Substitutions in a minibinder against a bacterial DinB-like protein

The target was a bacterial DinB-like domain-containing protein, possibly just one domain of it, with this sequence: MLATWIAAIMSRDLRALRREIEAYRDERDLWRGAPGISNCGGTLALHLAGNIQFFVGTVLGATGYVRDRDAEFGRRDVPRTELLREIDAALAAVECGVARLSDAALSQPFPRPPGGFAVTTGDFLLHLITHLTYHLGQVDYHRRLLTGEAGQIRAVALGELATASSA

Its site combined a largely polar helical surface with a loop rich in proline and glycine. The starting design was a 79-residue minibinder: GSSRSYDKEFAEDAVDMLEAALKHSDKSEDSDDYKEAEAFAKKLRKKLKDDEEVDEKERKRVHKKIKKVASGDFLWNYF

The predicted pose of the binder on its target:
Amino acid sequence: MLATWIAAIMSRDLRALRREIEAYRDERDLWRGAPGISNCGGTLALHLAGNIQFFVGTVLGATGYVRDRDAEFGRRDVPRTELLREIDAALAAVECGVARLSDAALSQPFPRPPGGFAVTTGDFLLHLITHLTYHLGQVDYHRRLLTGEAGQIRAVALGELATASSA
Amino acid sequence: GSSRSYDKEFAEDAVDMLEAALKHSDKSEDSDDYKEAEAFAKKLRKKLKDDEEVDEKERKRVHKKIKKVASGDFLWNYF
Repeated sequence: MLATWIAAIMSRDLRALRREIEAYRDERDLWRGAPGISNCGGTLALHLAGNIQFFVGTVLGATGYVRDRDAEFGRRDVPRTELLREIDAALAAVECGVARLSDAALSQPFPRPPGGFAVTTGDFLLHLITHLTYHLGQVDYHRRLLTGEAGQIRAVALGELATASSA
Repeated sequence: GSSRSYDKEFAEDAVDMLEAALKHSDKSEDSDDYKEAEAFAKKLRKKLKDDEEVDEKERKRVHKKIKKVASGDFLWNYF
């Protein structure tokens, strides 16, 4: 049931991203720059949501989402409520595009070669997990470094794995 | 069997990525690496427009050019 495990981890980390975006006390801080970083938290939220909505939603789930990658990196001062809606759409895309995949489907070529690379669906989905979690860590540090707040979002929670039992 | 549409999509995605790498490059537009990658991107875009095949050797060269002009964050940001 590898697809079920992938979907659980993607959804877990998207929920953590949602909590990160909510945790910026001042909404304007989502769009602040800092030395040595390329992307603020707001940009990363748009990017991660667009990435998942496209590769999982459009390509695997036939959701009809149309991605504008340039807007992900070019937009500024997008309202927090819109960022949260984009993350929620990415969560829905995981349900449509991953949660129902068979293990056999994961061995098939990914239907839209990312950047012209031929890869299997399972391999690329694992990449998408690491990509999401990598940027999630960047969001967490952007927020903490800018605000000085030490609050925890409880990212990467083991209890949210597909086979984890809560005792 | 594969179709002409599928092969063209591979090439279009690769050239799209190279063009994005150039747009967000931290290399000077006057550098040899930038100029060579830009010229190659224009050549391949013209081939795609003219419905000429961009073969596997050319697609691999696209990825090599991306490595030469891409900023350190490009791969994480592009996808």

Nothing was measured in an assay; all structures and effects on binding were computed predictions.

The binder's first helix lay along target loop P109 to A118, which binder H63 also reached from the third helix. The binder's fourth helix and tail met the helical surface, including target H47, N51, F55, R69, F73, H131, Y134 and H135. Each variant was made from the best design so far, called the parent sequence, and compared with it.

Against the parent sequence, D13Y was predicted to give a much poorer binder. In the first helix, binder D13 had formed a salt bridge with target R112 and rested against target G115. The variant could not be placed reliably on the target, so lost charge pairing and added bulk were only possible explanations.

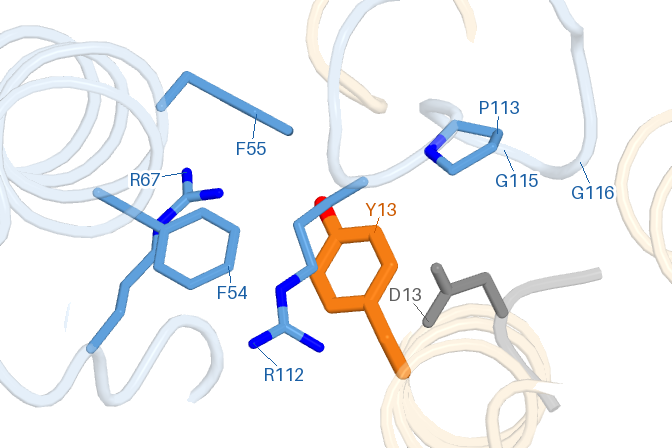
D13Y is shown with the old side chain in gray, the new one in orange and target residues, including R112, P113 and G115, in blue. Throughout, dashed lines are the polar contacts of just the one model drawn; some don't hold up in repeat predictions, and the text doesn't count them.

The E9L variant was modelled as about equally effective at binding, and was not kept. Binder E9, in the first helix, had no steady partner, whereas leucine lay against target P113. Binder Y6 also gained a hydrogen bond to the target F110 backbone, and binder F10 reached target F117, but these additions brought no clear advantage.

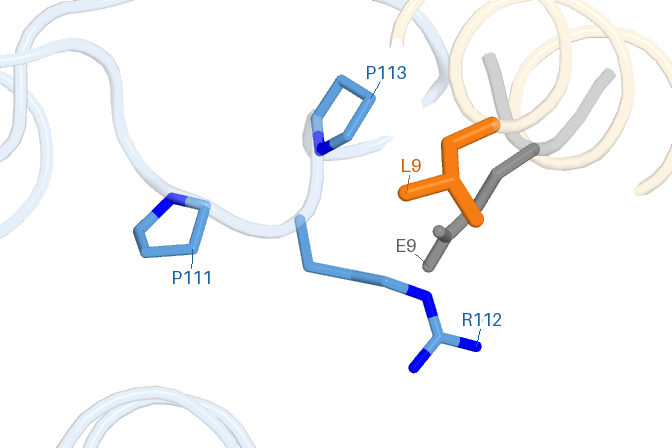
E9L is shown beside target P111, R112 and P113.

The affinity of E9L/M17F/W76D was estimated to be close to that of the parent sequence, which stayed in place. In the binder's first helix, L9 met target R112 and P113, and F17 touched target G115 as methionine had. Binder Y6 again bonded to target F110. In the fourth helix, binder W76 had leaned on target H131 and Y134 and made backbone hydrogen bonds to target H47, H131 and H135, while aspartate only grazed that patch. Gains and losses may have cancelled.

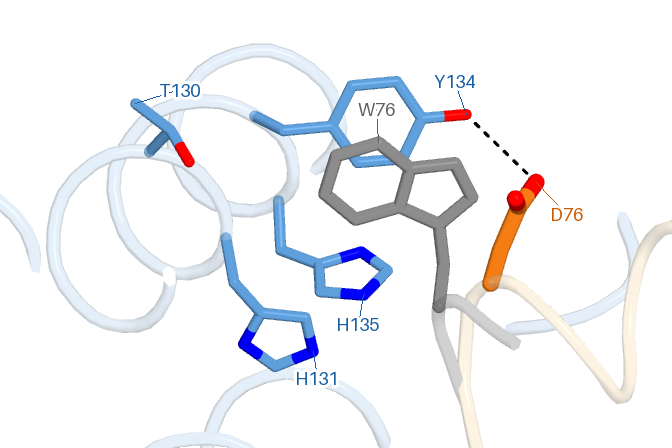
W76D is shown with target H131, Y134 and H135.

Y78F left the binder weaker in the prediction and was dropped. In the tail, binder Y78 had lain against target R69 and hydrogen-bonded to it through its backbone. Phenylalanine retains both ring and backbone, so those contacts did not explain the loss, and the variant had no dependable pose to inspect.

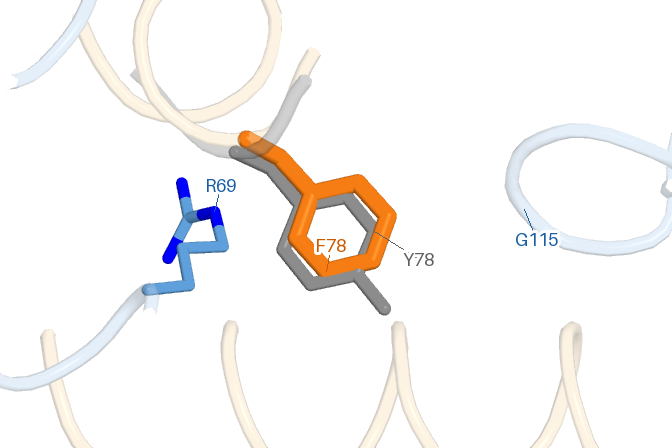
Y78F is shown near target R69 and G115.

Applied to the starting design, D13Y/N77S was predicted to be strongly detrimental to binding. Besides removing the salt bridge to target R112, it shortened binder N77, a fourth-helix residue that had hydrogen-bonded to target N39 and, through its backbone, to target H47, while touching target F73. No trustworthy pose emerged. Since D13Y had fared badly alone, this discarded variant said little about serine.

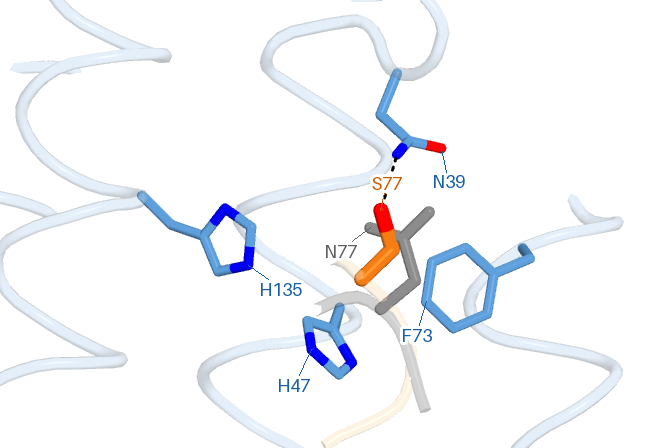
N77S is shown among target N39, H47, F73 and H135.

Compared with the parent sequence, F10M/D13Y was predicted to make a better binder, and both substitutions were carried forward. In the first helix, binder M10 kept phenylalanine's contacts with target P113 and A118 and added target G116. Binder Y13 traded the salt bridge for packing against target R112 and P113. Binder Y6 bonded to the target F110 backbone, and binder E9 reached target P113. The same tyrosine that had been harmful beside F10 was thus accommodated beside M10, perhaps because a flexible methionine one helical turn away let the ring settle against the loop.

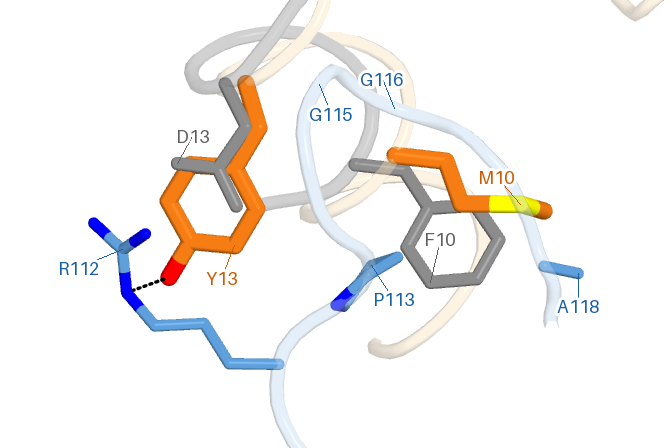
F10M and D13Y are shown with target R112, P113, G116 and A118.

As a variant of this new parent sequence, A14K/Y78R was computed to bind far more weakly and was set aside. Binder A14, in the first helix, had just brushed target G115 and G116, and binder Y78 had rested on target R69. Lysine may have crowded the loop, and arginine may have been repelled by target R69, but the placement was uncertain and the two effects could not be separated.

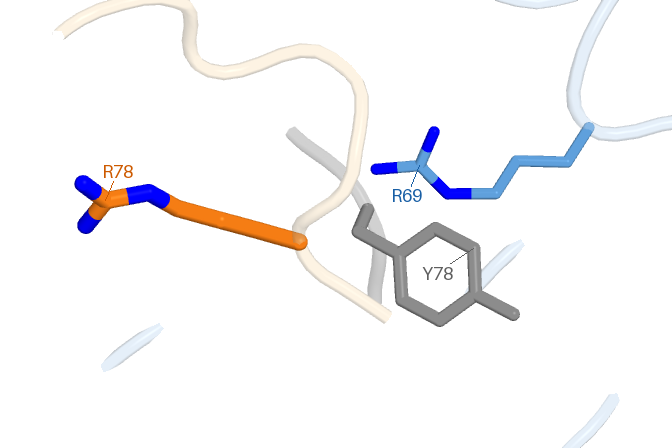
Y78R is shown next to target R69.

The estimated affinity of E9L/A14L/M17F was far below that of the parent sequence, so it was not retained. These first-helix positions had all faced the target loop, with binder E9 on target P113, binder A14 near target G115 and G116, and binder M17 on target G115. No reliable complex was obtained. E9L and M17F had been tolerated in an earlier background, which cast suspicion on A14L without isolating it.

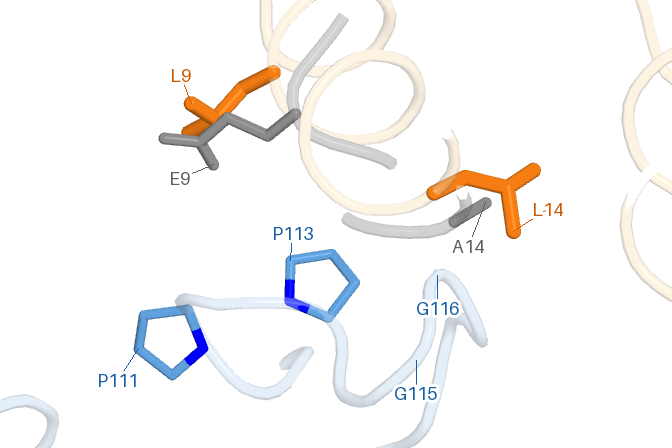
E9L and A14L are shown along target P111, P113, G115 and G116.

D73E/F79K left a binder expected to be much weaker, and it too was dropped. Binder D73, in the fourth helix, had hydrogen-bonded to target S38. The binder's terminal F79 had nestled against target F55, P114 and G115, its backbone bonded to target N51 and R67. The new contacts could not be assigned with confidence. A longer acid might have misaligned the bond to target S38, or a charged lysine might have suited the nonpolar patch poorly.

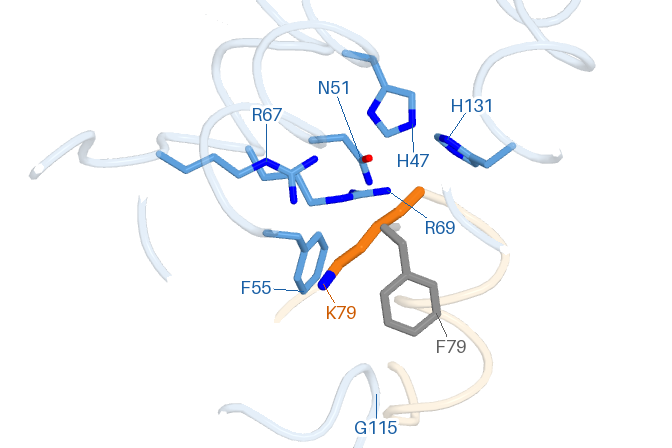
F79K is shown with nearby target residues, including N51, F55, R67 and G115.

M17F/W76D/N77S was predicted to benefit binding and became the parent sequence. Binder F17 preserved the contact with target G115. Binder D76 lost tryptophan's backbone bond to target H47 but kept those to target H131 and H135, and it now hydrogen-bonded to target Y134 as well as touching it. Binder S77 stayed against target F73, exchanging the bond to target N39 for a backbone bond to target R69. Small polar residues plausibly suited this surface, where a carboxylate can accept a bond from a tyrosine hydroxyl, although no single substitution could be credited.

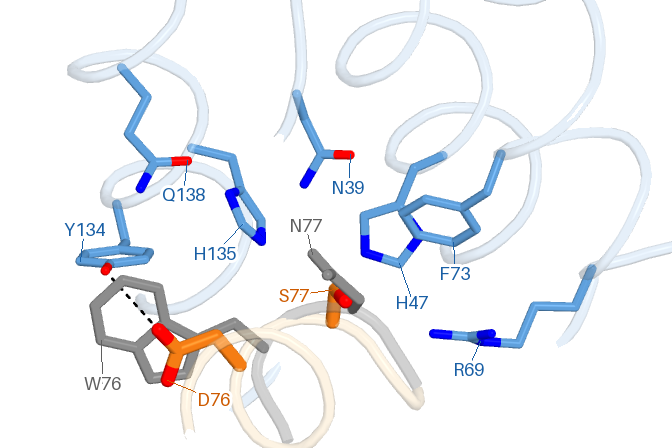
W76D and N77S are shown with target residues including R69, F73, Y134 and H135.

Set against that parent sequence, Y6F/Y13M/K23Q was predicted to yield a far poorer binder and was rejected. All three substitutions lay in the first helix. Binder F6 still touched target P113 but lacked the hydroxyl for bonding to the target F110 backbone. Binder M13 retained contact with target R112 and P113, while binder Q23 gave up lysine's salt bridge to target D70. A new salt bridge between binder E9 and target R112 did not compensate. The lost polar bonds or the missing ring at position 13 could each have mattered.

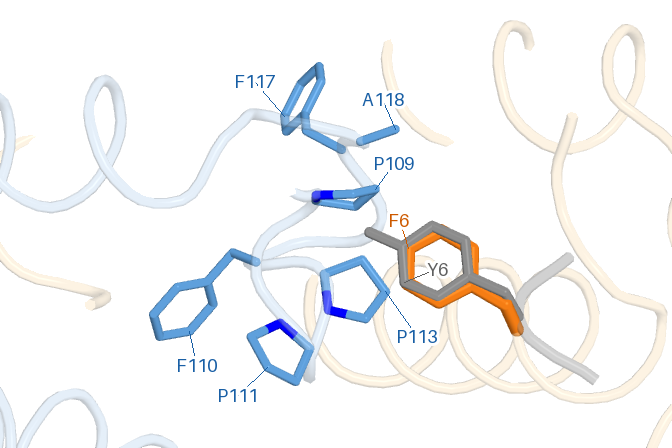
Y6F is shown beside target residues including F110, P111 and P113.

On its own, A14L was modelled as a much weaker binder and was not adopted. Leucine pressed against target G116, which alanine had only skimmed, and binder E9 lost its contact with target P113. Glycines expose the loop's backbone, so a larger residue here probably pushed the helix out of its close fit. That reading agreed with both earlier variants that enlarged position 14.

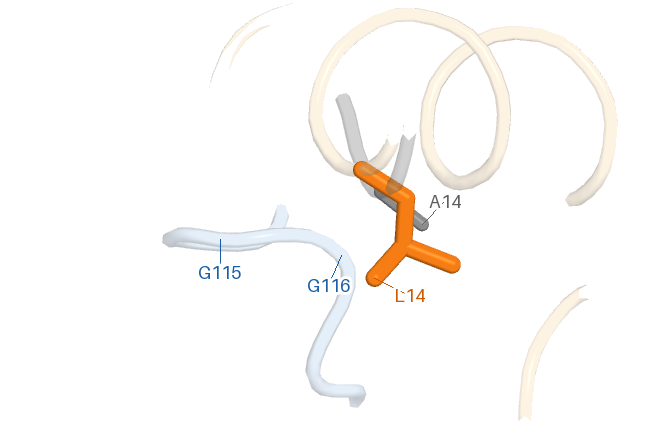
A14L is shown facing target G115 and G116.

The Y13D variant's affinity was estimated to be lower than that of the parent sequence, so tyrosine stayed. Restoring aspartate recovered the salt bridge with target R112 and the contact with target G115, but sacrificed the ring's packing against target R112 and P113. Binder Y6 also lost its bond to target F110. In this background, which included M10, covering the loop appeared to be worth more than pairing charges.

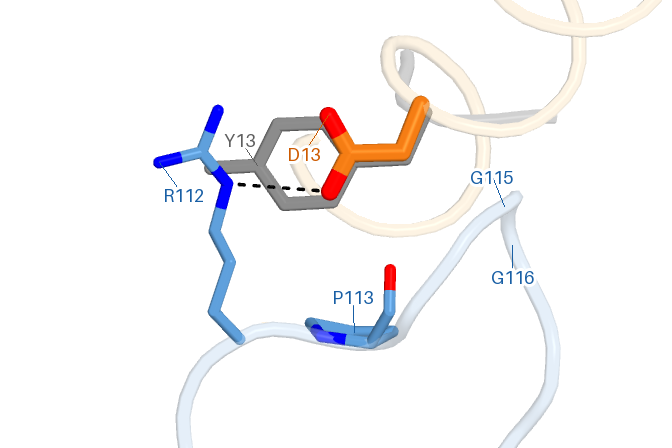
Y13D is shown with target R112, P113, G115 and G116.

K57A left predicted binding about as good as before and was not carried forward. Neither lysine nor alanine at this third-helix position made a lasting contact with the target, consistent with a position outside the interface.

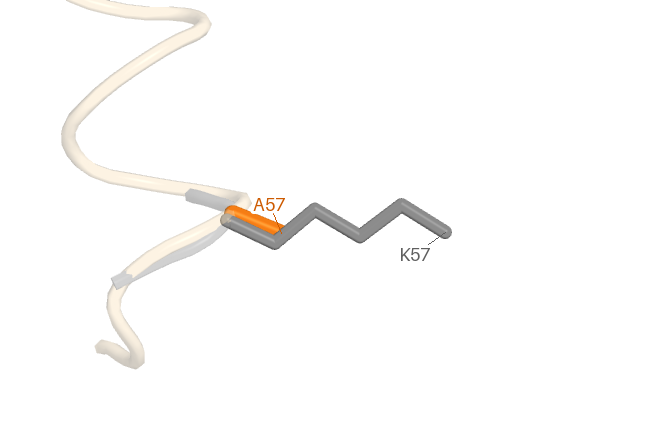
K57A is shown with no target residue close enough to be drawn.

Applied to the same parent sequence, F79A was predicted to be roughly neutral for binding, and phenylalanine was retained. Alanine kept the backbone bonds to target N51 and R67 and the contact with target F55, touching target F124 in place of P114 and G115. Binder Y78 no longer leaned on target R69. The terminal residue therefore seemed to contribute through its backbone, with little need for a large ring.

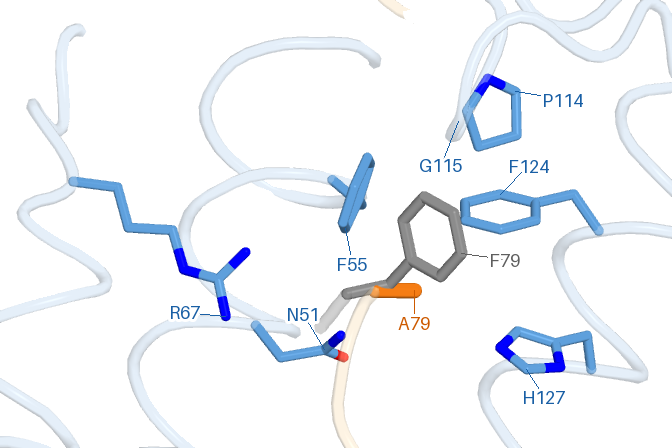
F79A is shown among target residues including N51, F55, R67 and F124.

Relative to the parent sequence, S2F was predicted to produce a better binder and was kept. Serine, in the binder's N-terminal loop, had no stable contact with the target. Phenylalanine lay against target P109 and A118, and binder Y6 gained contact with target P111. The ring probably helped by covering nonpolar surface at the ends of the target loop, extending the interface without giving up an existing contact.

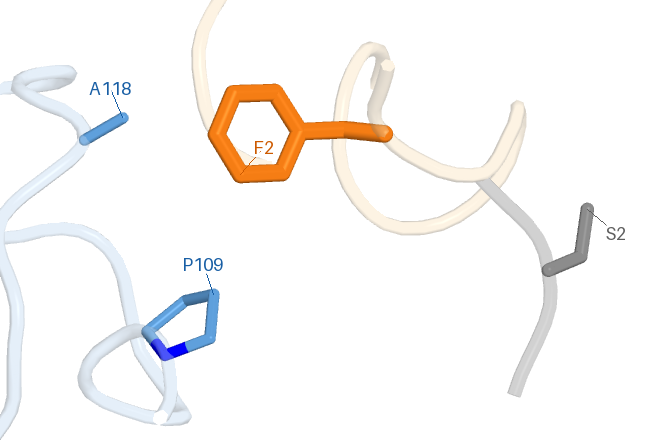
S2F is shown with target P109 and A118, with the old binder laid onto the new pose.

Built on that design, E9Y/F74M was computed to be a far weaker binder and was discarded. Binder E9 had touched target P113, whereas tyrosine met target F54 and R67, and binder M10 lost contact with target G116. Binder position 74, in the fourth helix, had no consistent target partner before or after. Tyrosine may have drawn the first helix out of position, though an effect of F74M on the binder's own fold could not be excluded.

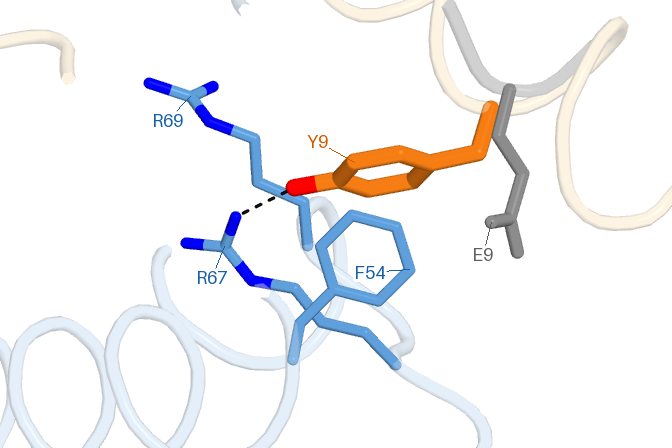
E9Y is shown with target F54, R67 and R69, with the old binder laid onto the new pose.

The affinity of K23H was estimated to be near that of the parent sequence, which was retained. Binder K23, in the first helix, had once formed a salt bridge with target D70 but by now scarcely reached it. Histidine made no persistent contact, and apparently there had been little to lose.

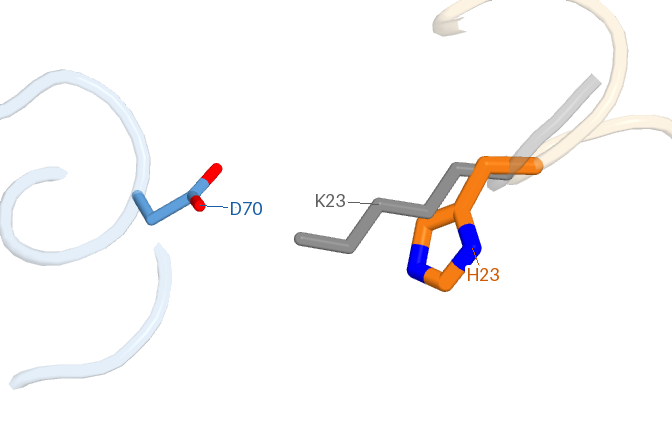
K23H is shown near target D70.

The best design overall carried S2F/F10M/D13Y/M17F/W76D/N77S. It had a confidently modelled interface and was predicted to bind far better than the starting design. Its sequence was: GFSRSYDKEMAEYAVDFLEAALKHSDKSEDSDDYKEAEAFAKKLRKKLKDDEEVDEKERKRVHKKIKKVASGDFLDSYF

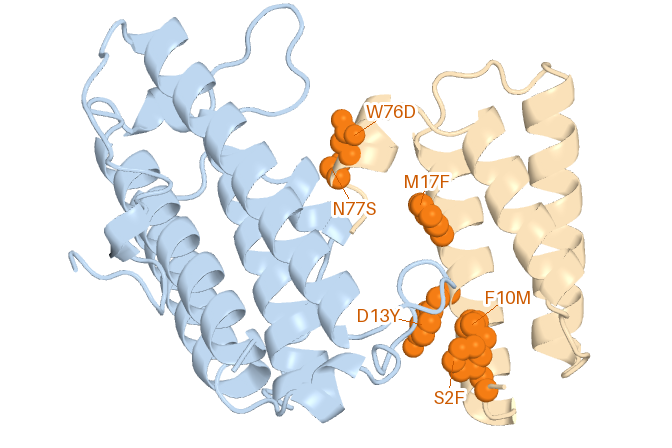
The whole final complex is shown with the target in pale blue, the binder in pale orange and the side chains that differ from the start as orange spheres.

Along target loop P109 to A118, the predictions favored close coverage by aromatic and nonpolar binder side chains: phenylalanine at 2, flexible methionine at 10 together with tyrosine at 13, and methionine or phenylalanine at 17. Binder Y6 and H63 supplied hydrogen bonds to the loop's backbone, though neither was varied alone. Against the helical surface, the predictions favored small polar residues at binder positions 76 and 77, introduced together with F17. Binder D73 bonded to target S38, and the tail held on through backbone bonds, with tyrosine preferred at 78 and either phenylalanine or alanine acceptable at 79.

The predictions argued against enlarging binder A14, replacing Y78, or introducing Y13 while F10 remained. Tyrosine at binder position 9 and lysine at 79 were also suspect, although each appeared only alongside another substitution. Overall, they favored a binder that lay closely along the target loop, stayed small where it faced the glycines at position 14, and preserved the backbone hydrogen bonds of its tail.